# Antibody Fv mutants against a valyl-tRNA synthetase

The target is valyl-tRNA synthetase from Ectothiorhodospiraceae, or possibly one domain of it.

Target sequence: MKMSLDGADGTYRIQGYADGEIRINDVRYGQSLLVAPDTLITEWGPTSLEAVGRTDFKPVHELDPEVVLLGTGARQIFPSRELMLGMFESGIGLEVMDTASACRTYNVLMSEGRRVVAALIIDQGR

Starting antibody template, with VH and VL each numbered sequentially: VH: QVQLVQSGAEVKKPGASVKVSCKAFGYTFTDHLIHWVRQAPGQGLEWVGWILPEIDSTRYAQKFQGRVTMTRDTSISTAYMELSRLRSDDTAVYYCARNLNLPVLALDSWGQGTMVTVSS VL: DIQMTQSPSSVSASVGDRVTIACQASQYIISNLNWYQQRPGKAPQLLIYAASNLQSGVPSRFSGSGSGTDFTLTINSLQPEDFATYYCQQWFMLPLTFGGGTKLEIK

In silico complex, binder last:
């Protein structure tokens, strides 16, 4: 599901991440998602980093971000070479970190008015 | 040992083009990006662009867009940078450098540099 | 473009001294910052990547710290070979940009 905020100061803010849930604008999400300041995609698909492929990043490319934060779950785990080459071929910065760190970094970049997309994995090992 | 060996110094007139080569040794050439960075005499470092040799994909700093072309020949593990319509302010040492490992963009091995002098 | 401001632009110090060099980014770059050393007439060499990671072969007297916009390179117990110019470089977004350099000279 893709949800968009319209209006000047309507943005998606990450309020918390704990126990396999991400709280965004007072709503809790238990599945992997994509969040940008004006867009939230709650049925993104991947349930683990191993399941992420180039096609899963197609919605990310459509958002045309400056940078993508990839939250890989409880720990930082680097994605496949194929995924990394695809992002760098497109000229989009890819920052890989655990999901908790990605949530915090998203809020900093969003508050600076930056065009960021957070791709947040919630997996079984979380 | 990782080593990048660049072509020799060039003296060019304004309006000409220069093509600098960078031959890689000691690693799998297609596994790492090659960056190009220049340094005018007495000045700091300026990123020109990169090439991803595996997929022949390039990115250039905006100020060089339209004047720079980066290519490679994977059969001889060599990257090239060509700069056209040279101006006197293009006088610099041009370095190639290998990228450490994605997603980190750090220049972990550098060529010896190629001095390009543009004078009328 | 992200501007990188180094301070000081030059510093004089003696062998054995501790030196600190600062680098400030014009916007938040997480920890996406590298440090390079350039000796006169030589190509730069990577010292520190991702703010605090020491590159292989670099002496442990070099260390990096900081995150966000403010970063520091520290050299403990300067050696004669450390007199060089030091550059920071961000890799948070393109174009990659370098600081203006800090020249470290023998007092």
């Amino acid at each position: 599901m893709k949800m968009s905020l319209d209006g000047a100061d309507g943005t998606y803010r990450i309020q918390g991440y704990a126990d396999g849930e991400i709280r965004i604008n007072d709503v809790r999400y238990g599945q992997s998602l994509l969040v940008a300041p004006d867009t939230l995609i709650t049925e993104w698909g991947p349930t683990s980093l191993e399941a992420v492929g180039r096609t899963d990043f197609k919605p990310v490319h459509e958002l045309d971000p400056e940078v993508v934060l990839l939250g890989t779950g409880a720990r930082q785990i680097f994605p496949s070479r194929e995924l990394m080459l695809g992002m760098f071929e497109s000229g989009i910065g890819l920052e890989v970190m655990d999901t908790a760190s990605a949530c915090r970094t998203y809020n900093v970049l969003m508050s600076e008015g930056r065009r960021v997309v957070a791709a947040l994995i919630i997996d079984q090992g979380r | 040992q990782v080593q990048l060996v660049q072509s020799g110094a060039e003296v060019k007139k304004p309006g000409a083009s220069v093509k600098v080569s960078c031959k890689a040794f000691g690693y799998t050439f297609t596994d790492h990006l090659i960056h190009w960075v220049r340094q005018a005499p007495g000045q700091g470092l300026e990123w020109v662009g990169w090439i991803l040799p595996e997929i022949d994909s390039t990115r250039y700093a905006q100020k060089f867009q339209g004047r720079v072309t980066m290519t490679r020949d994977t059969s001889i593990s060599t990257a090239y940078m060509e700069l056209s319509r040279l101006r006197s302010d293009d006088t610099a040492v041009y370095y190639c450098a290998r990228n450490l490992n994605l997603p980190v963009l750090a220049l972990d091995s550098w060529g010896q540099g190629t001095m390009v002098t543009v004078s009328s | 473009d992200i501007q990188m401001t180094q301070s000081p632009s030059s510093v004089s110090a003696s062998v054995g001294d501790r030196v600190t060099i600062a680098c400030q980014a014009s916007q938040y770059i997480i920890s996406n910052l590298n440090w390079y050393q350039q000796r006169p007439g030589k190509a730069p060499q990577l010292l520190i990547y991702a703010a605090s990671n020491l590159q292989s072969g670099v002496p442990s007297r070099f260390s990096g710290s900081g995150s966000g916009t403010d970063f520091t390179l520290t050299i403990n117990s300067l050696q004669p070979e450390d007199f060089a110019t030091y550059y920071c470089q961000q890799w948070f977004m393109l174009p990659l940009t370098f600081g203006g350099g800090t020249k470290l000279e023998i007092k």

Every structure and effect described here comes from comparing computed models of the complex, and none is measured.

## 1. VL I30V

Is binding to the target enhanced by the CDR-L1 mutation VL I30V?

Prediction: No, it is expected to diminish. In the template, VL I30 rests against target E95 and T105, whereas the mutant cannot be placed reliably on the target. Valine keeps the branched shape but is one carbon shorter, so lost reach is a plausible cause. The template keeps isoleucine.

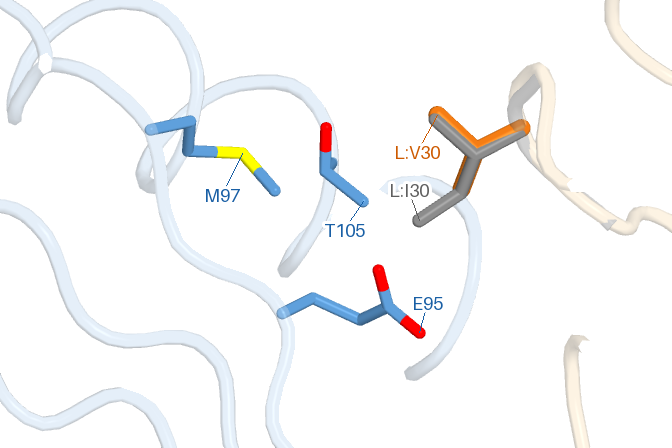
VL I30V laid onto the template's pose, with the old side chain in gray, the new one in orange, and target E95, M97 and T105 in blue. These views use one predicted model apiece and draw its polar contacts as dashes; only those that persist from model to model count as bonds in the text.

## 2. VH D31W

Is the CDR-H1 mutant VH D31W affinity-enhancing, affinity-reducing or neutral?

Prediction: Affinity-reducing, as modelled. VH D31 makes a backbone hydrogen bond to target R81, and with tryptophan no dependable binding mode emerges. A backbone bond needs no particular side chain, so the difficulty may lie in accommodating the large indole ring. The mutation is dropped.

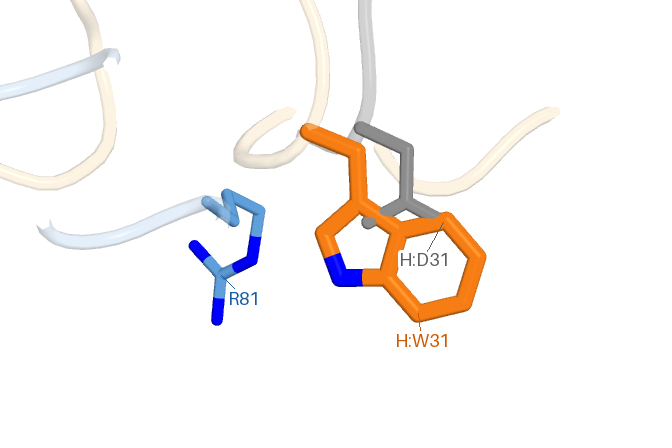
VH D31W beside target R81.

## 3. VL Y28W

How would you classify the effect of VL Y28W, in CDR-L1, on affinity: enhancing, neutral or detrimental?

Prediction: Enhancing, by a large computed margin. The tyrosine lies against target V108. With tryptophan the antibody shifts, and the larger ring meets target E66, V67, L109 and R114.

In the new pose, VH D31 forms a salt bridge with target R81, and VH L33 and W50 reach target L85. VH T30 loses its bond to target R81, and VH I55 and R59 let go of target E89. The benefit may come from this overall reseating as much as from the ring itself. This mutant becomes the template.

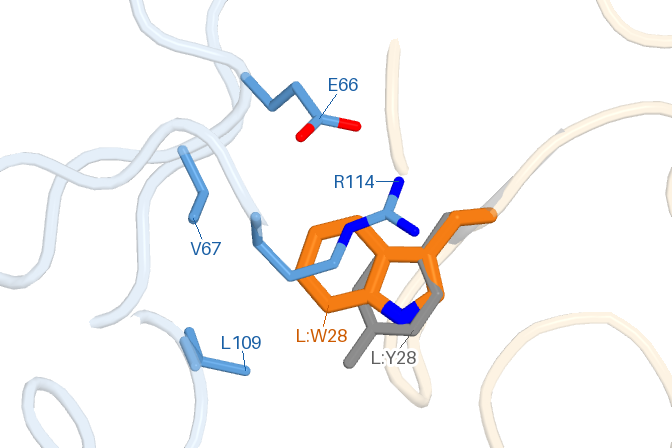
VL Y28W with target E66, V67, L109 and R114, the previous antibody laid onto the new pose.

## 4. VH L102M and VL F92V

Would a mutant with VH L102M in CDR-H3 and VL F92V in CDR-L3 be a stronger or a weaker candidate for binding?

Prediction: Much weaker, the modelling suggests. In the template, VH L102 nestles against target R81, M84 and L85, while VL F92 touches target G91. The double mutant finds no convincing position. Flexible methionine may fit the target helix less well, or valine may be too short, but the two effects cannot be separated. Neither mutation is kept.

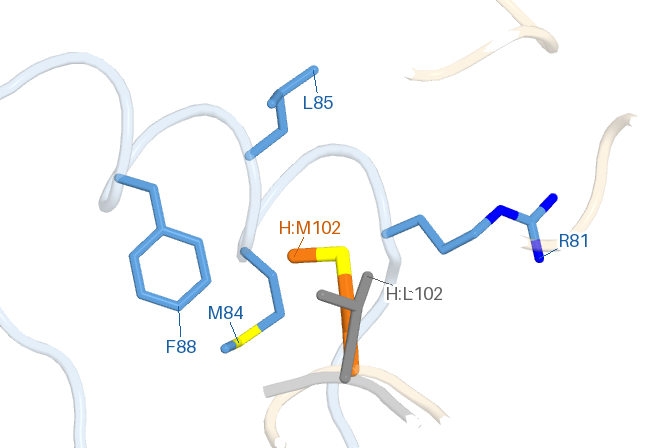
VH L102M with target R81, M84, L85 and F88.

## 5. VL F92L and VL M93V

Is binding diminished when CDR-L3 carries both VL F92L and VL M93V?

Prediction: No, it is predicted to be enhanced. The pose changes, with VL position 92 moving from target G93 to V67, and VL position 93 from target G91 to E66. Two smaller hydrophobic residues thus trade glycine neighbours for ones with side chains, which may allow a snugger fit.

VH T30 regains target R81, VH I55 regains target E89, and VH L52 meets target F88. The VH D31 salt bridge goes, as do the contacts of VH L33 and W50 with target L85. Neither mutation can be credited alone, and both enter the template.

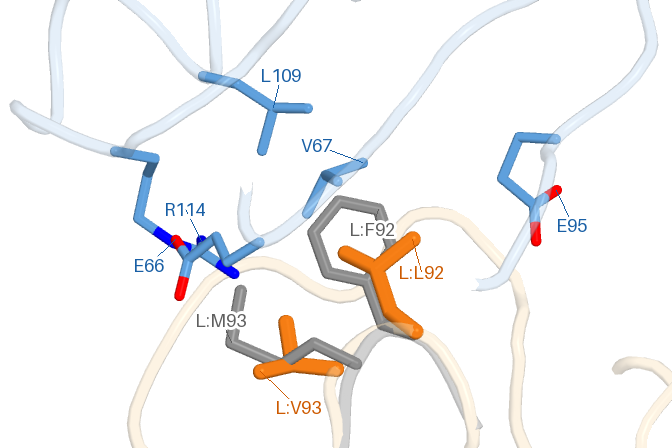
VL F92L and M93V with target E66, V67, E95, L109 and R114, the previous antibody laid onto the new pose.

## 6. VH P103Y

Can VH P103Y, in CDR-H3, be regarded as beneficial for engaging the target?

Prediction: Yes, the computed effect is beneficial. Proline touches target F78, M84, F88 and L94. Tyrosine lies against target F78, P79 and M84 and hydrogen-bonds to the P79 backbone. A ring with a polar tip probably suits this spot, where hydrophobic side chains adjoin accessible backbone.

Nearby, VH L33 gains target F88 and VH L102 gains target R81 and L85, although VH S57 loses a bond to the backbone of target E89. The tyrosine is carried forward.

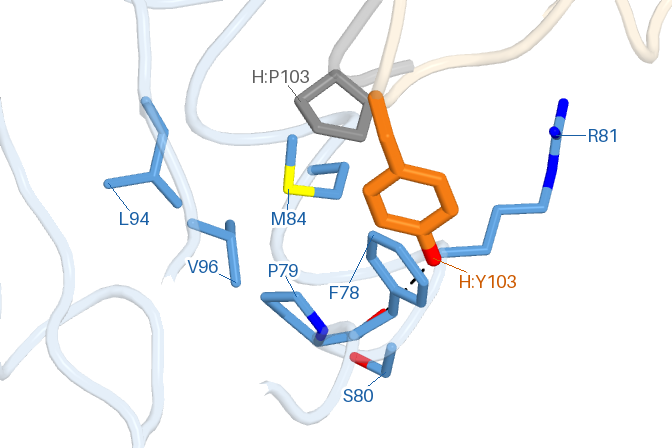
VH P103Y among target residues including F78, P79, M84 and L94.

## 7. VH L52V

Does the CDR-H2 mutation VH L52V enhance binding?

Prediction: No, modelled binding is essentially unaltered. Leucine sits against target L85, while the shorter valine only grazes target L85 and F88. VL V93 also loses touch with target E66. These contacts appear to contribute little, and the template stays as it is.

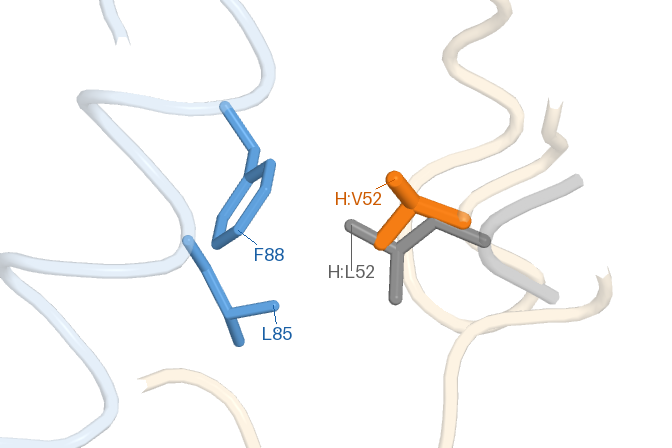
VH L52V with target L85 and F88.

## 8. VL W28K

Would you class the CDR-L1 mutant VL W28K as affinity-enhancing, affinity-reducing or neutral?

Prediction: Neutral in the models. Tryptophan covers target V108 and L109 and makes backbone hydrogen bonds to target E112 and R114. Lysine lies along target V108 and E112 and keeps the backbone bond to R114. Its long aliphatic stem may stand in for the ring, and its charge may suit the nearby glutamate, so an aromatic residue seems unnecessary in this template. Tryptophan is retained.

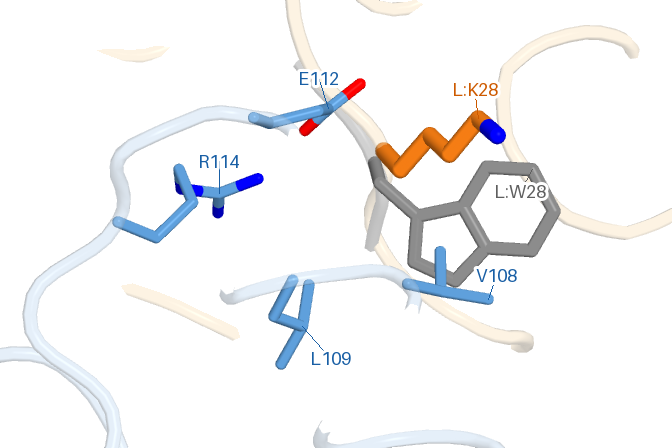
VL W28K with target V108, L109, E112 and R114.

## 9. VH L33Y

Is the effect of VH L33Y, in CDR-H1, on affinity enhancing, neutral or detrimental?

Prediction: Detrimental, with a large expected loss. Both side chains contact target F88, but in the mutant VH D31 loses its backbone bond to target R81, VH L102 leaves that same arginine, and VH L105 leaves target F88. The bulkier tyrosine probably crowds the site and displaces its neighbours. Leucine stays.

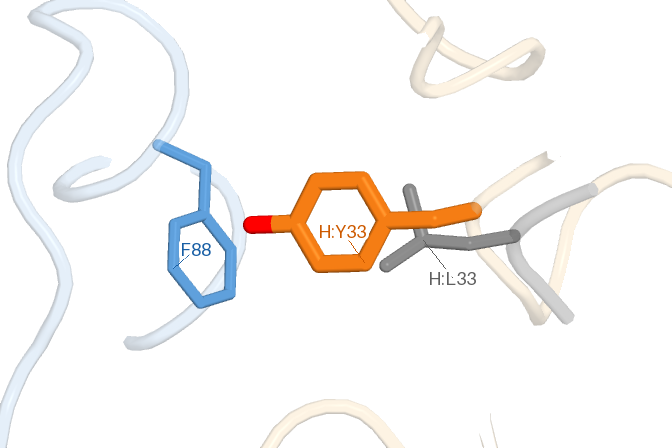
VH L33Y beside target F88.

## 10. VH T30D

Would the CDR-H1 mutant VH T30D make a stronger or a weaker candidate?

Prediction: Neither; its computed binding seems equivalent. Threonine makes a backbone hydrogen bond to target R81, whereas aspartate hardly reaches it and forms no salt bridge despite its opposite charge. VH D31 gains packing against that arginine, which may compensate. The template is unchanged.

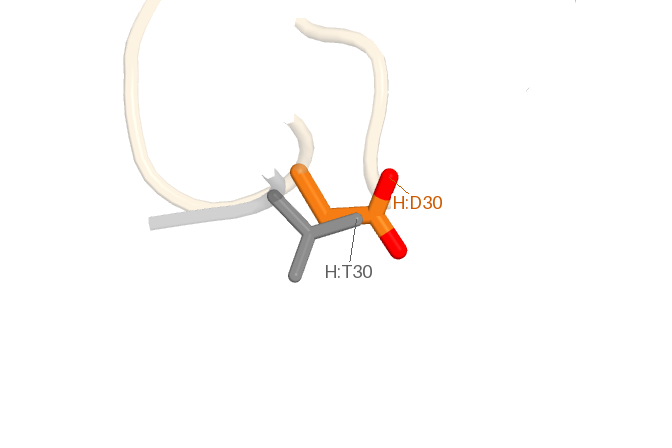
VH T30D, with no target residue near enough to be drawn.

## 11. VH L33D and VH W50S

Is binding diminished in the mutant combining VH L33D in CDR-H1 with VH W50S in CDR-H2?

Prediction: Yes, it is expected to fall sharply. Both original side chains press on target F88, and without them the modelling yields no trustworthy arrangement. An acid and a small polar residue would presumably strip the phenyl ring of hydrophobic cover, though each mutation's share is unknown. Both are discarded.

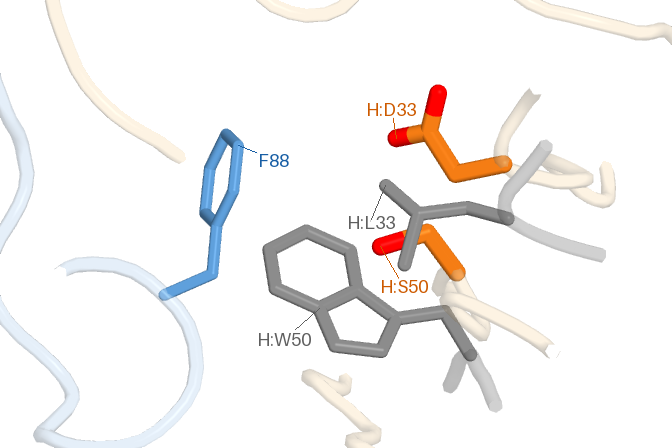
VH L33D and W50S with target F88.

## 12. VH D31Y

Can the CDR-H1 mutation VH D31Y be considered beneficial for binding?

Prediction: No, it is modelled as inconsequential. The aspartate's salt bridge with target R81 gives way to tyrosine packing against that arginine, and the backbone hydrogen bond survives. The charge therefore seems replaceable. The earlier setback with tryptophan may reflect its larger ring or the different template. Aspartate remains.

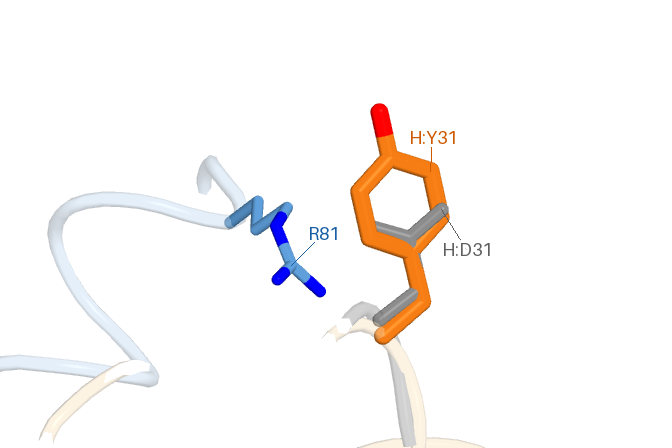
VH D31Y beside target R81.

## 13. VH I55L and VL L92D

Is binding enhanced by VH I55L in CDR-H2 together with VL L92D in CDR-L3?

Prediction: No, predicted binding is greatly diminished. In the template, VH I55 leans on target E89, and VL L92 on target V67 and E95. The mutant's placement is too uncertain to assign contacts. An aspartate beside a valine and a glutamate could suffer both burial and repulsion, but the altered branching at VH position 55 may also matter. Neither mutation is adopted.

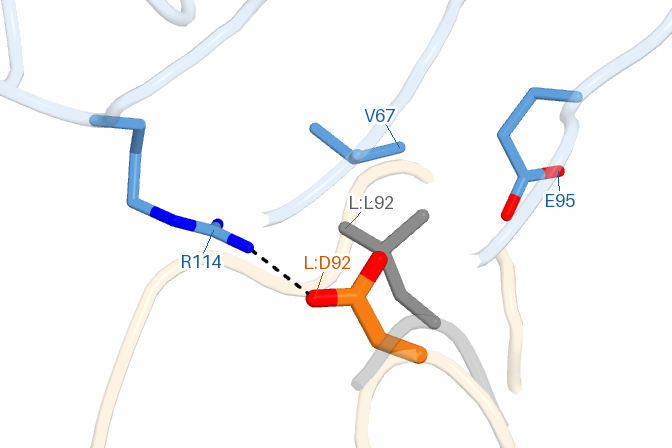
VL L92D with target V67, E95 and R114.

## 14. VH Y103V

Is the CDR-H3 mutant VH Y103V best classed as affinity-enhancing, affinity-reducing or neutral?

Prediction: Affinity-reducing, as computed. Valine keeps target F78 but gives up the tyrosine's packing against target P79 and M84 and its bond to the P79 backbone. A new bond from VH S57 to the backbone of target F88 apparently fails to compensate. Like proline, valine lacks tyrosine's length and hydroxyl, which may explain why both rank below it. Tyrosine stays.

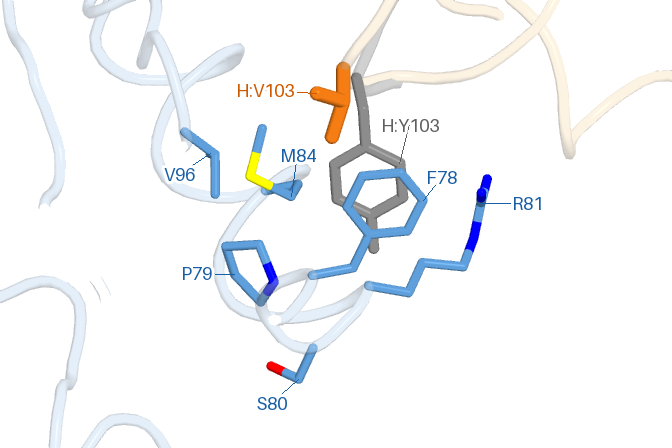
VH Y103V among target residues including F78, P79 and M84.

## 15. VL Q27D and VL W91K

Is the joint effect of VL Q27D in CDR-L1 and VL W91K in CDR-L3 on affinity enhancing, neutral or detrimental?

Prediction: Detrimental, according to the models. VL Q27 lies against target R114 and hydrogen-bonds to it, while the shorter aspartate merely brushes it. VL W91 only skims target E95, and lysine finds no consistent partner.

VH T30 and D31 lose their backbone bonds to target R81, as does VL W28 to target E112, although VH R59 gains target S90. Such scattered losses may mean that the loops are less well supported, but they cannot be assigned to either mutation. The template stands.

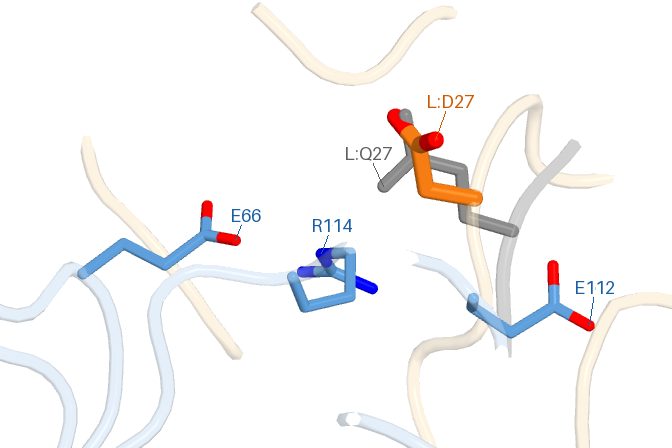
VL Q27D with target E66, E112 and R114.

## The final design and what the target favors

The best design overall is mutant 6, which carries VL Y28W, VL F92L, VL M93V and VH P103Y. It is predicted to bind far better than the start, and its interface is modelled with confidence.

Final sequence: VH: QVQLVQSGAEVKKPGASVKVSCKAFGYTFTDHLIHWVRQAPGQGLEWVGWILPEIDSTRYAQKFQGRVTMTRDTSISTAYMELSRLRSDDTAVYYCARNLNLYVLALDSWGQGTMVTVSS VL: DIQMTQSPSSVSASVGDRVTIACQASQWIISNLNWYQQRPGKAPQLLIYAASNLQSGVPSRFSGSGSGTDFTLTINSLQPEDFATYYCQQWLVLPLTFGGGTKLEIK

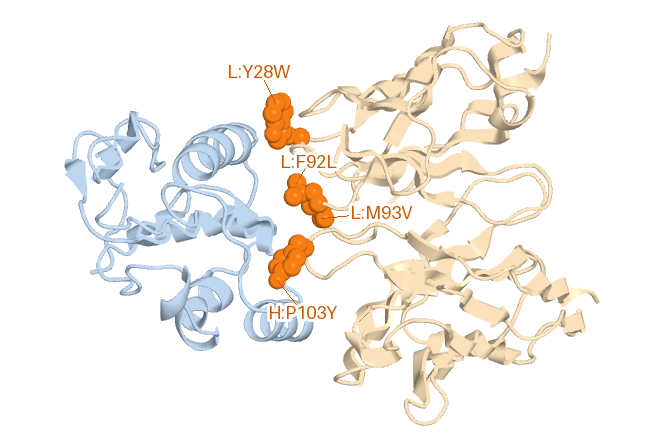
The final complex, with the target in pale blue, the antibody in pale orange, and side chains that differ from the start as orange spheres.

On VH, the predictions favor hydrophobic cover for target M84, L85 and F88, supplied chiefly by VH L33, W50, L102 and L105. Tyrosine is preferred at VH position 103, where it combines packing with a bond to the backbone of target P79. Target R81 is held by backbone bonds from VH T30 and D31 and salt bridges from VH D31 and E54, although tyrosine can replace VH D31.

On VL, they favor a long side chain at position 28, either tryptophan or lysine, near target V108, and isoleucine at position 30 against target T105. The aliphatic pair VL L92 and V93 suits target V67 and E66, and VL Q27 provides a hydrogen bond to target R114.

The predictions argue against tryptophan at VH position 31, tyrosine at VH position 33, and valine at VL position 30 or VH position 103. Evidence from paired mutations also cautions against small polar or acidic residues around target F88, valine or aspartate at VL position 92, and replacing VL Q27 and W91 together.